# Fitting a nanobody to methionyl-tRNA formyltransferase

A tryptophan, set between two prolines in a loop, marked our otherwise largely helical site. The target was methionyl-tRNA formyltransferase from Faecalibacterium sp. CAG:82-related_59_9, possibly one domain of it, and the binder was a 121-residue nanobody. Every structure and outcome here was a computed prediction, plausible but untested by experiment.

Target sequence: MLDKAMAEFKLSESAAHIHNWVRGMNPWPGAWFMTAGGKKIKVMECRVAPSHGEAPGTVLATKPLTVACGEGAVQLLHVVPEGKKPMDGTSFAAGLRLKTGDSL

Starting nanobody: QVQLQESGGGVVGPGGSLRLACAFSGRTISDYILAWFRQTPGEERDFVAAIIWAIGVSSYGDFVEGRFTITRDNAKNTVNLQMNFLKPEDTADYYCAAARKGTGPSGTFYWGQGTQVTVSS

Computed backbone of the complex, before any changes:
């Protein structure tokens, strides 16, 4: 409970910060964010990628799932959606039917 | 066993500053995430700030809005919370906490006894 509040990050943060937080918090207590739809997504692995000033949360690509941050973007390589088993980000995006330009 | 000792609480006027400190002992601090939480009577503890000791990366609760800074002091095995532009809403007991990285669901928070911060005119 208290560790969840501590471990949460926002996509409005920089990609570099998110990457460092994810690496530093795994495997426990973990690192996660909330989608616009209110789902908690734990991120087990991500990679920094470039962006072009898109709003945080904007899907830039789905293979691999790439999402704009406050600065830069992150590729979400391995995730655990709330109540689900671990999956790669491409499968997560497919399950949500995400397209480039959608808001995550 | 992990031991945490807070200090630096007190009474300050609105807009004032305080610096809290938390001394960590009993285990190797670099295995830990150090954090500050706060609590008002009758409410749950709120996340204030955390730092991953080994790499120095920190994060803050939304209400902090840039007013507080968590830092580590390697020489003293101490985390500090610099609190600026304090508001009456910041009045609370402030608790230092520690959690061991990588221990899975059995990872528990170790808690200090708290230090009171009161912001009043």
């Amino acid at each position: 409970m208290l560790d969840k509040a501590m471990a949460e990050f926002k996509l409005s943060e920089s990609a570099a910060h998110i990457h460092n937080w994810v690496r530093g918090m795994n495997p426990w207590p973990g690192a996660w964010f909330m989608t616009a739809g209110g789902k908690k997504i734990k991120v087990m692995e991500c990679r920094v990628a470039p962006s072009h000033g898109e709003a945080p949360g904007t899907v830039l690509a789905t293979k691999p799932l790439t999402v704009a941050c406050g600065e830069g973007a992150v590729q979400l390589l391995h995730v655990v959606p709330e109540g689900k088993k671990p999956m790669d980000g491409t499968s997560f995006a497919a399950g949500l039917r995400l397209k480039t330009g959608d808001s995550l | 066993q992990v031991q945490l000792q807070e200090s630096g609480g007190g009474v300050v006027g609105p807009g004032g500053s305080l610096r809290l400190a938390c001394a960590f002992s009993g285990r190797t601090i670099s295995d830990y995430i150090l954090a500050w939480f706060r609590q008002t009577p009758g409410e749950e503890r709120d996340f204030v700030a955390a730092i991953i000791w080994a790499i120095g990366v920190s994060s803050y609760g939304d209400f902090v809005e840039g007013r507080f800074t968590i830092t580590r002091d390697n020489a003293k095995n101490t985390v500090n919370l610099q609190m600026n532009f304090l508001k009456p809403e910041d009045t609370a007991d402030y608790y230092c906490a520690a959690a061991r990285k990588g221990t899975g669901p059995s990872g528990t928070f170790y808690w200090g006894q708290g230090t009171q911060v009161t912001v009043s005119s």

Residues were numbered sequentially along each chain, without an antibody scheme. The nanobody's framework covered target L2, A5 and M6, its CDR1 reached M6, M25 and P29, its CDR2 lay against the helix around W21, and its CDR3 met that loop tryptophan, W28. Every replacement was made in the best nanobody so far, the template.

## V57->L, K101->Y, T103->Y and P105->I

In CDR2, V57 rested on target N20 and W21. In CDR3, K101 hydrogen-bonded to the backbone of target G24, while T103 and P105 grazed W28. With all four replaced, predicted binding was far weaker. No reliable pose emerged; the added bulk may have crowded the site.

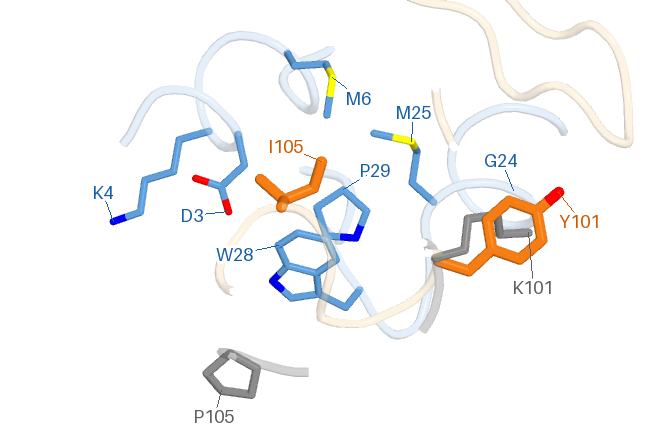
K101->Y and P105->I, overlaid on the template's pose near target G24, M25 and W28, with old side chains gray, new ones orange and target residues blue. Only one of the repeated predictions is pictured each time, with dashes for its possible hydrogen bonds; some don't hold up in repeat predictions, and the text doesn't count them.

## I55->Y

I55, in CDR2, only brushed target N20 and G24. Tyrosine made predicted binding stronger, and this design became the template. Y55 packed against target N20, R23 and G24. A broad ring probably suited this stretch of helix, where glycine left the backbone accessible and the neighbors offered flat polar groups.

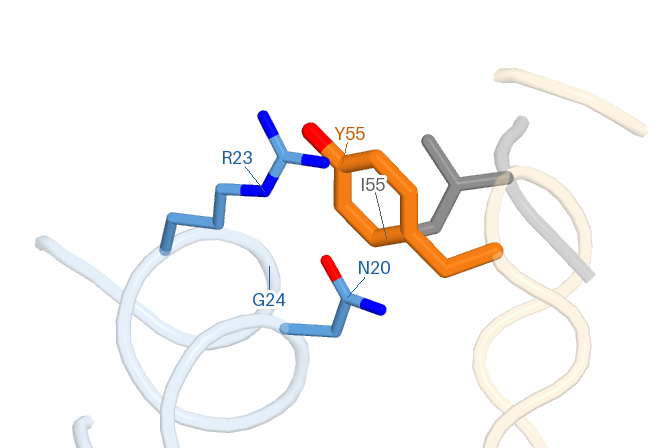
I55->Y beside target N20, R23 and G24.

## I33->V, V57->A, S58->T and G107->E

I33, in CDR1, lay against target M6, M25 and P29, and V57 now met H17, N20 and W21. Binder S58 skimmed target H17 and W21, as G107 did W28. Predicted binding came out much weaker, and the nanobody could not be placed with confidence. Trimming two hydrophobic contacts could have contributed, as could losing the glycine.

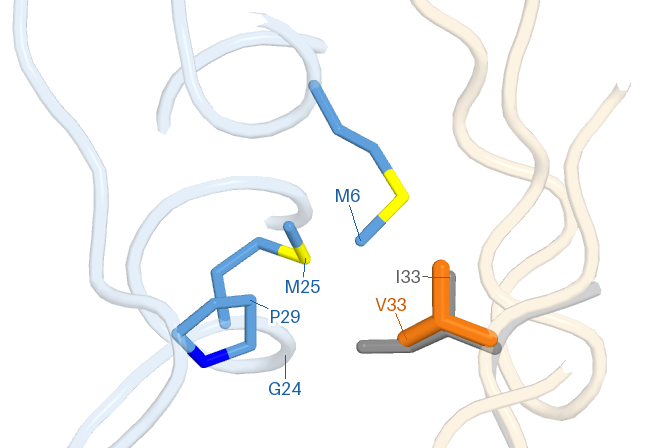
I33->V among target M6, M25 and P29.

## K101->S

In this template, K101 made only glancing contact with target G24 and W28. Serine left predicted binding essentially unchanged, so the template kept its lysine. S101 grazed the same pair, suggesting that the long, charged side chain contributed little in this version of CDR3.

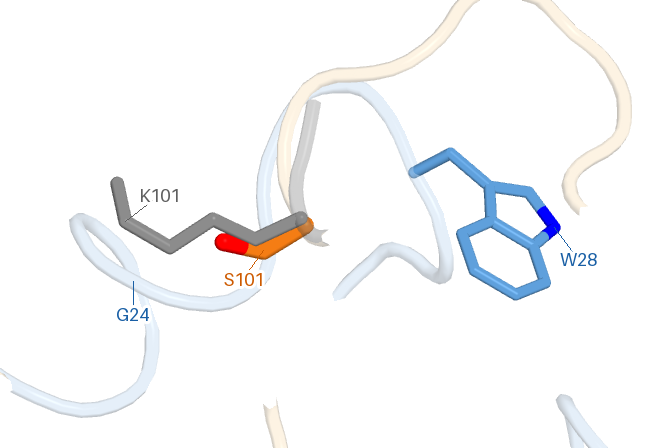
K101->S near target G24 and W28.

## I33->Y, V57->L, S58->K and G102->T

This design altered I33 on the target's methionines, V57 and S58 near target W21, and G102, whose backbone hydrogen-bonded to that of target W28. The result was far weaker predicted binding, with no dependable pose. Tyrosine may have been too large beside the methionines, though its effect was not isolated.

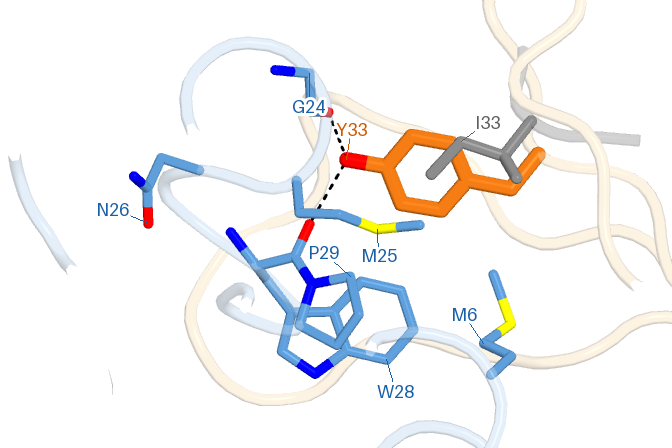
I33->Y with target M6, M25, W28 and P29.

## I52->F

I52, in CDR2, nestled against target W21, G24 and M25. Phenylalanine alone made predicted binding much weaker. No convincing complex remained, so preserving hydrophobic character was apparently insufficient: a space that suited branched isoleucine probably could not take a rigid ring.

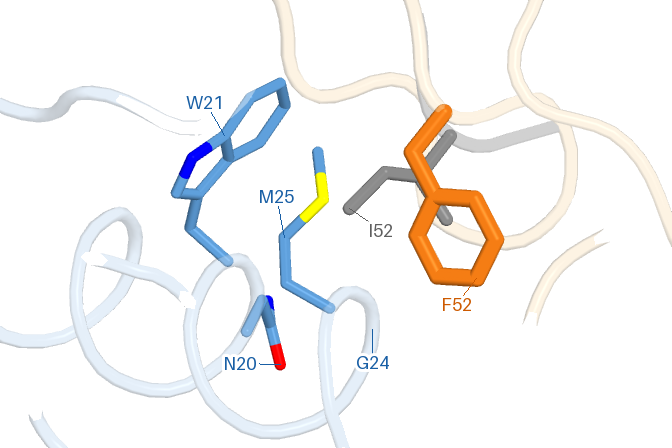
I52->F beside target W21, G24 and M25.

## G107->A

G107, in CDR3, scarcely reached target W28, and alanine added a single methyl group. Predicted binding became far weaker. Yet A107 packed against W28, so the contacts did not explain the loss. Perhaps the loop needed a backbone conformation that glycine adopted most easily.

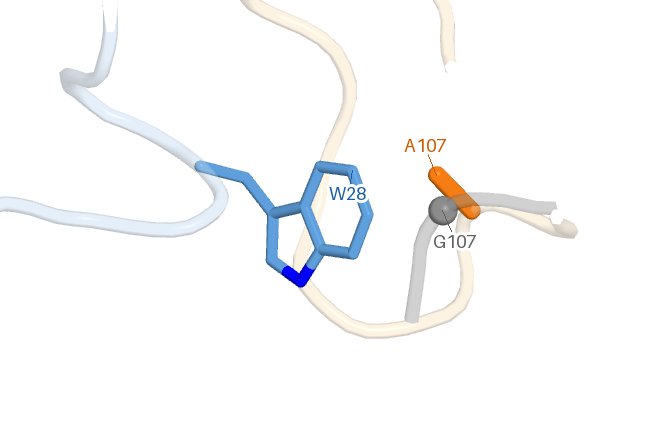
G107->A next to target W28.

## Y55->I, S58->T, T103->A and F109->D

F109, in CDR3, spanned target L2, D3, M6 and W28, and Y55 covered N20, R23 and G24. Binder S58 and T103 made only marginal contact. Together these replacements gave much weaker predicted binding and an uncertain pose. Two rings had gone, and aspartate probably fitted poorly among hydrophobic residues and beside the target's negative D3.

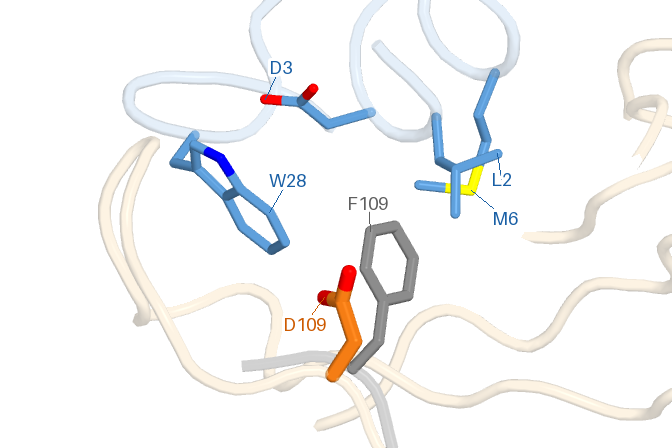
F109->D, overlaid on the template's pose, with target L2, D3, M6 and W28.

## Y55->R, A99->R, G102->A and G107->R

Alongside Y55 on the target helix, this design changed three CDR3 neighbors of target W28: A99 packed against it, G102 bonded to its backbone, and G107 brushed it. Binding was predicted to be far weaker. Without a trustworthy pose, we could only suspect that long, charged arginines and lost glycines disrupted the fit.

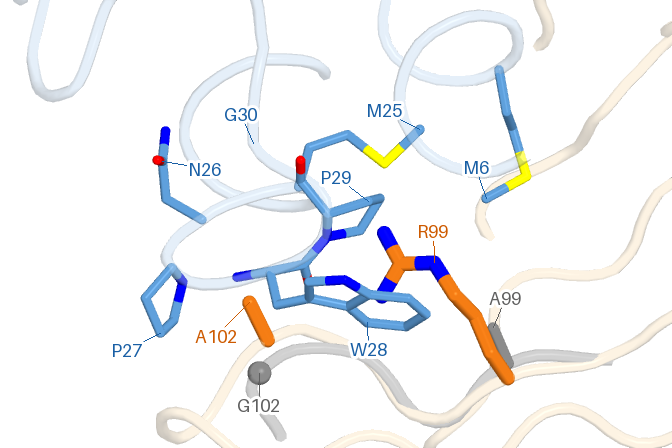
A99->R and G102->A, overlaid on the template's pose, near target M25, W28 and P29.

## A54->S, Y55->I, K101->I and T103->S

A54, in CDR2, had no consistent target contact, whereas Y55 rested on N20, R23 and G24. Binder K101 and T103 lightly touched target W28. Predicted binding was much weaker, and the pose was unresolved. Losing the tyrosine likely cost something, but the other replacements may have added to it.

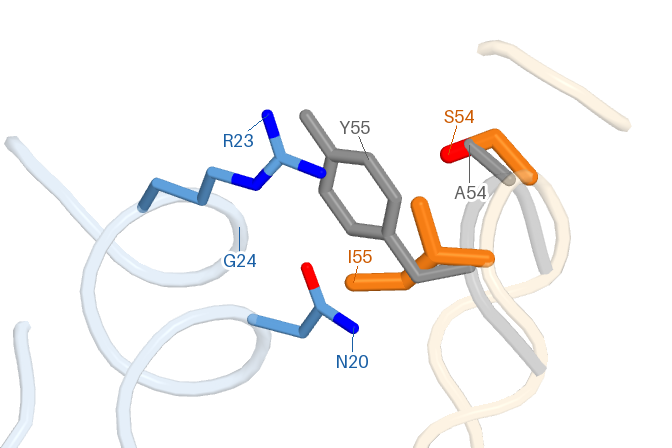
Y55->I and A54->S, overlaid on the template's pose, by target N20, R23 and G24.

## Y55->G

Here the side chain lying across target N20, R23 and G24 was removed altogether. Far weaker predicted binding followed, with no credible placement of the nanobody. This single replacement supported the value of the ring, although glycine might also have loosened CDR2.

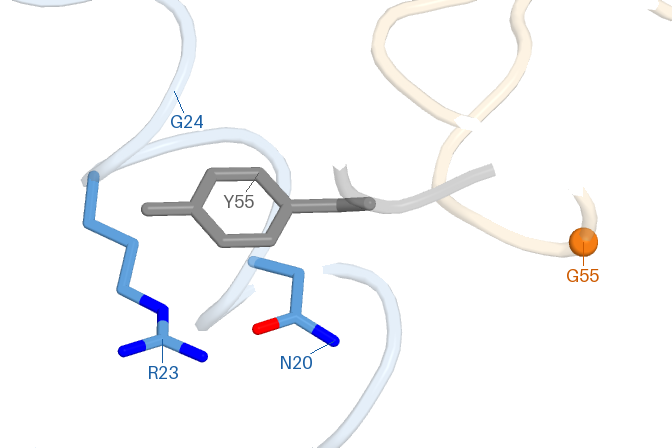
Y55->G, overlaid on the template's pose, facing target N20, R23 and G24.

## A99->N

The methyl group of A99 sat against target W28. With asparagine there, predicted binding was weaker. N99 hardly touched W28; binder G102 lost its backbone bond to that residue, and I33 lost contact with target P29, although binder P105 gained packing on W28. The larger, polar side chain seemed to have shifted CDR3 around the tryptophan.

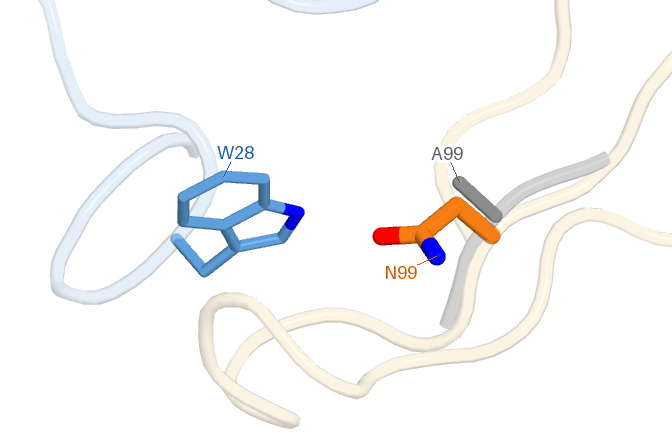
A99->N beside target W28.

## G107->L

This design put leucine where G107 had skimmed target W28. Predicted binding was weaker, though the loss was smaller than with alanine. L107 packed against target D3, W28 and P29, while binder I33 lost its contact with P29. The wider hydrophobic contact may have repaid part of the cost of giving up glycine.

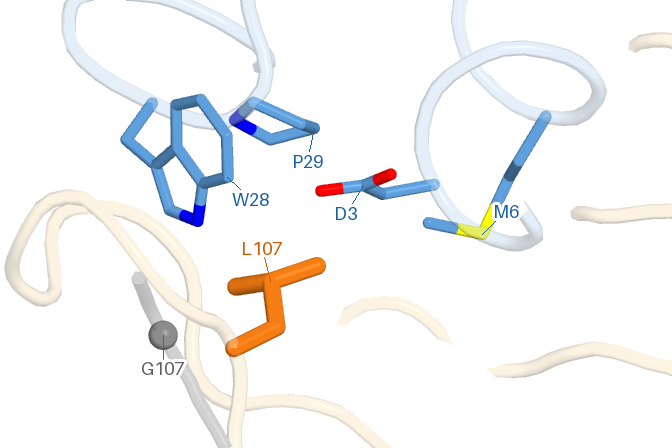
G107->L among target D3, W28 and P29.

## S58->T, R100->S, T103->N and P105->S

S58 lightly touched target H17 and W21, while R100, T103 and P105, all in CDR3, grazed target W28. Predicted binding grew stronger, and all four replacements entered the template.

The new side chains themselves made little contact: T58 and S100 kept the same light touches, N103 had no steady partner, and S105 brushed target P27 and W28. Binder K101, however, now hydrogen-bonded to the backbones of target G24 and N26 and packed against N26. Meanwhile, binder G102 lost its bond to W28, and I33 its packing on P29. CDR3 had probably resettled so that lysine could reach backbone carbonyls, but no single replacement could be credited.

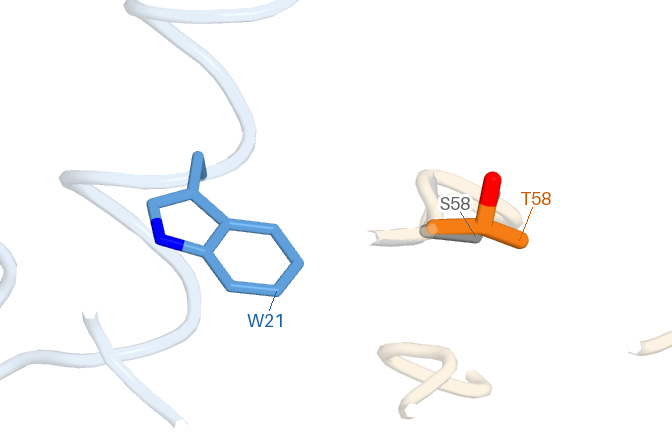
S58->T near target W21.

## A99->V

In the new template, A99 still rested on target W28. Valine made predicted binding far weaker and left no reliable pose. Since polar asparagine had also been unfavorable, limited room beside the tryptophan seemed a better explanation than polarity alone.

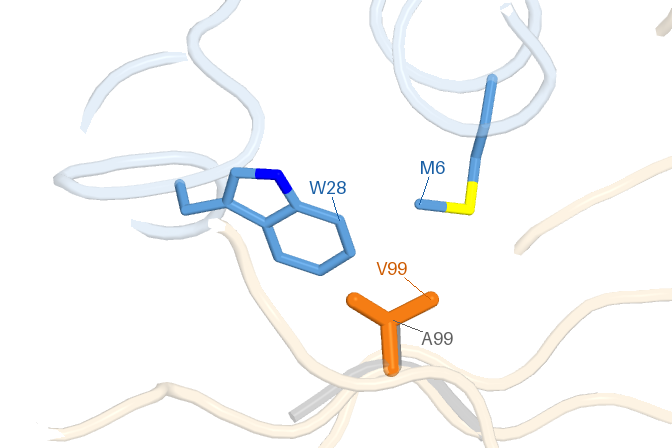
A99->V, overlaid on the template's pose, with target M6 and W28.

## G107->S

G107, still at the fringe of target W28, received a small polar side chain. This design had much weaker predicted binding. S107 packed against W28, but binder K101 lost its hydrogen bonds and its packing on target N26, instead simply resting on G24. As with alanine and leucine, replacing glycine had probably altered the loop's shape.

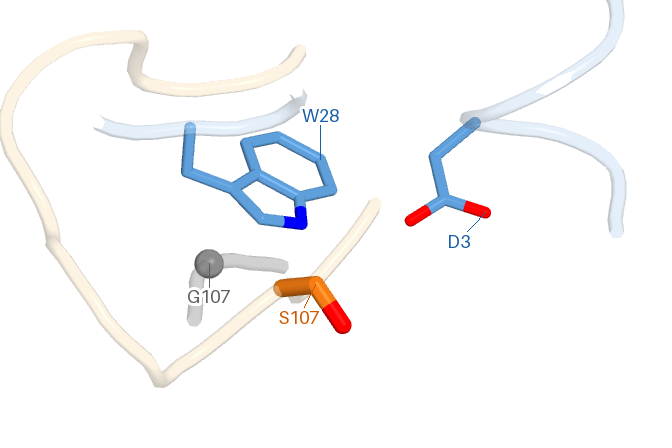
G107->S beside target D3 and W28.

## I33->Q, A35->G, K101->V and S105->G

In CDR1, I33 lay on target M6 and M25, and A35 just reached M6. In CDR3, K101 bonded to target G24 and N26, and S105 skimmed P27 and W28. Predicted binding turned out far weaker, with the pose in doubt. Valine could not supply lysine's hydrogen bonds, and polar glutamine may have suited the methionines poorly; either could have mattered.

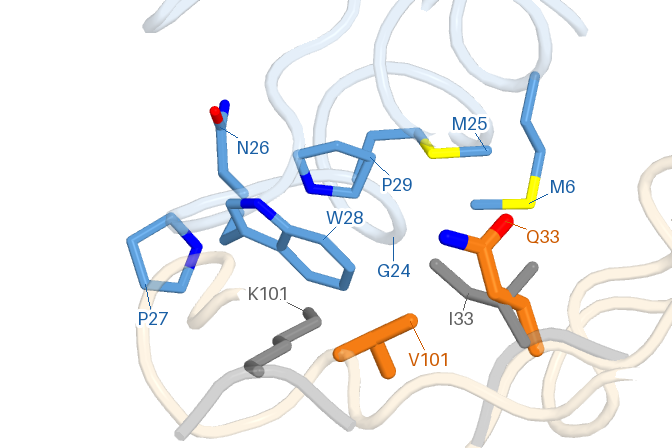
K101->V and I33->Q, overlaid on the template's pose, near target M6, G24, M25 and N26.

## V57->I

V57 fitted against target H17, N20 and W21, and isoleucine extended it by one carbon. Binding was predicted to be much weaker. I57 kept the same partners, but binder Y55 lost its packing on target N20 and R23. The extra bulk had likely nudged the nearby tyrosine out of place.

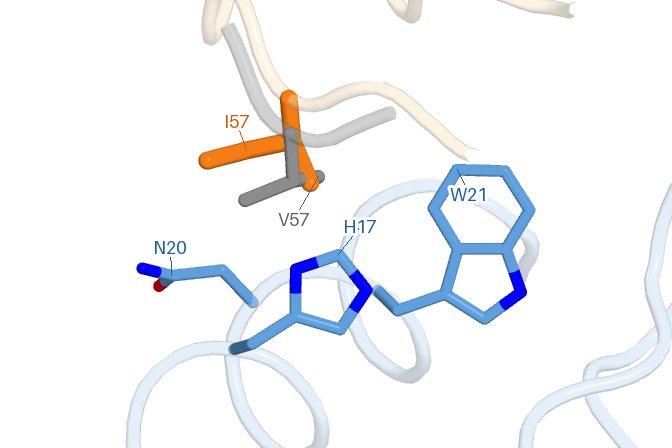
V57->I against target H17, N20 and W21.

## Y55->I, K101->A, G107->S and T108->Q

Y55 covered target N20, R23 and G24, K101 bonded to the target backbone, and binder G107 and T108 brushed W28. Replacing them yielded far weaker predicted binding and no dependable complex. Serine at 107 had already been costly alone, and losing the ring and the lysine plausibly compounded that.

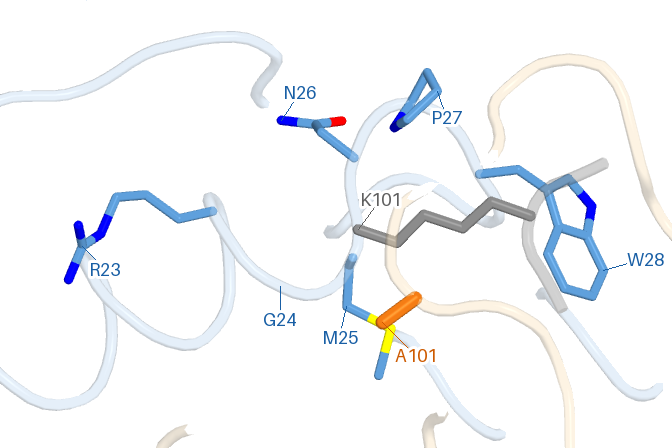
K101->A, overlaid on the template's pose, near target G24, N26 and W28.

## What this target wanted from a binder

The best design carried I55->Y, S58->T, R100->S, T103->N and P105->S, and its predicted binding was far stronger than at the start, with a confidently modelled interface.

Final nanobody: QVQLQESGGGVVGPGGSLRLACAFSGRTISDYILAWFRQTPGEERDFVAAIIWAYGVTSYGDFVEGRFTITRDNAKNTVNLQMNFLKPEDTADYYCAAASKGNGSSGTFYWGQGTQVTVSS

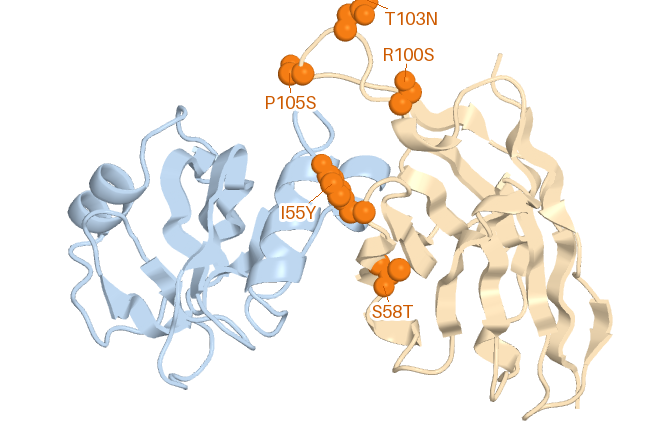
The whole final complex, with the target pale blue, the binder pale orange and side chains that differed from the start as orange spheres.

The predictions favored a binder with hydrophobic cover over target L2, A5, M6 and M25, supplied by I33, F37, F47, A50, F109 and W111, alongside a salt bridge from binder D62 to target K10. None of these positions was changed alone, so their individual importance remained uncertain.

Along the helix around target W21, the predictions favored isoleucine at binder position 52, valine at 57 and a tyrosine ring at 55, with S59 also resting on W21. Around target W28, they favored a small alanine at binder position 99 and glycine at 107. Lysine at 101 donated hydrogen bonds to the target backbone in the final loop, though it had seemed dispensable in an earlier one.

The replacements to avoid, by these predictions, were those that enlarged binder positions 52, 57, 99 or 107, or removed the ring at 55. The gains came from replacing residues that had made only light contact, while even one added carbon could weaken predicted binding where the fit or the loop's shape appeared to leave no slack.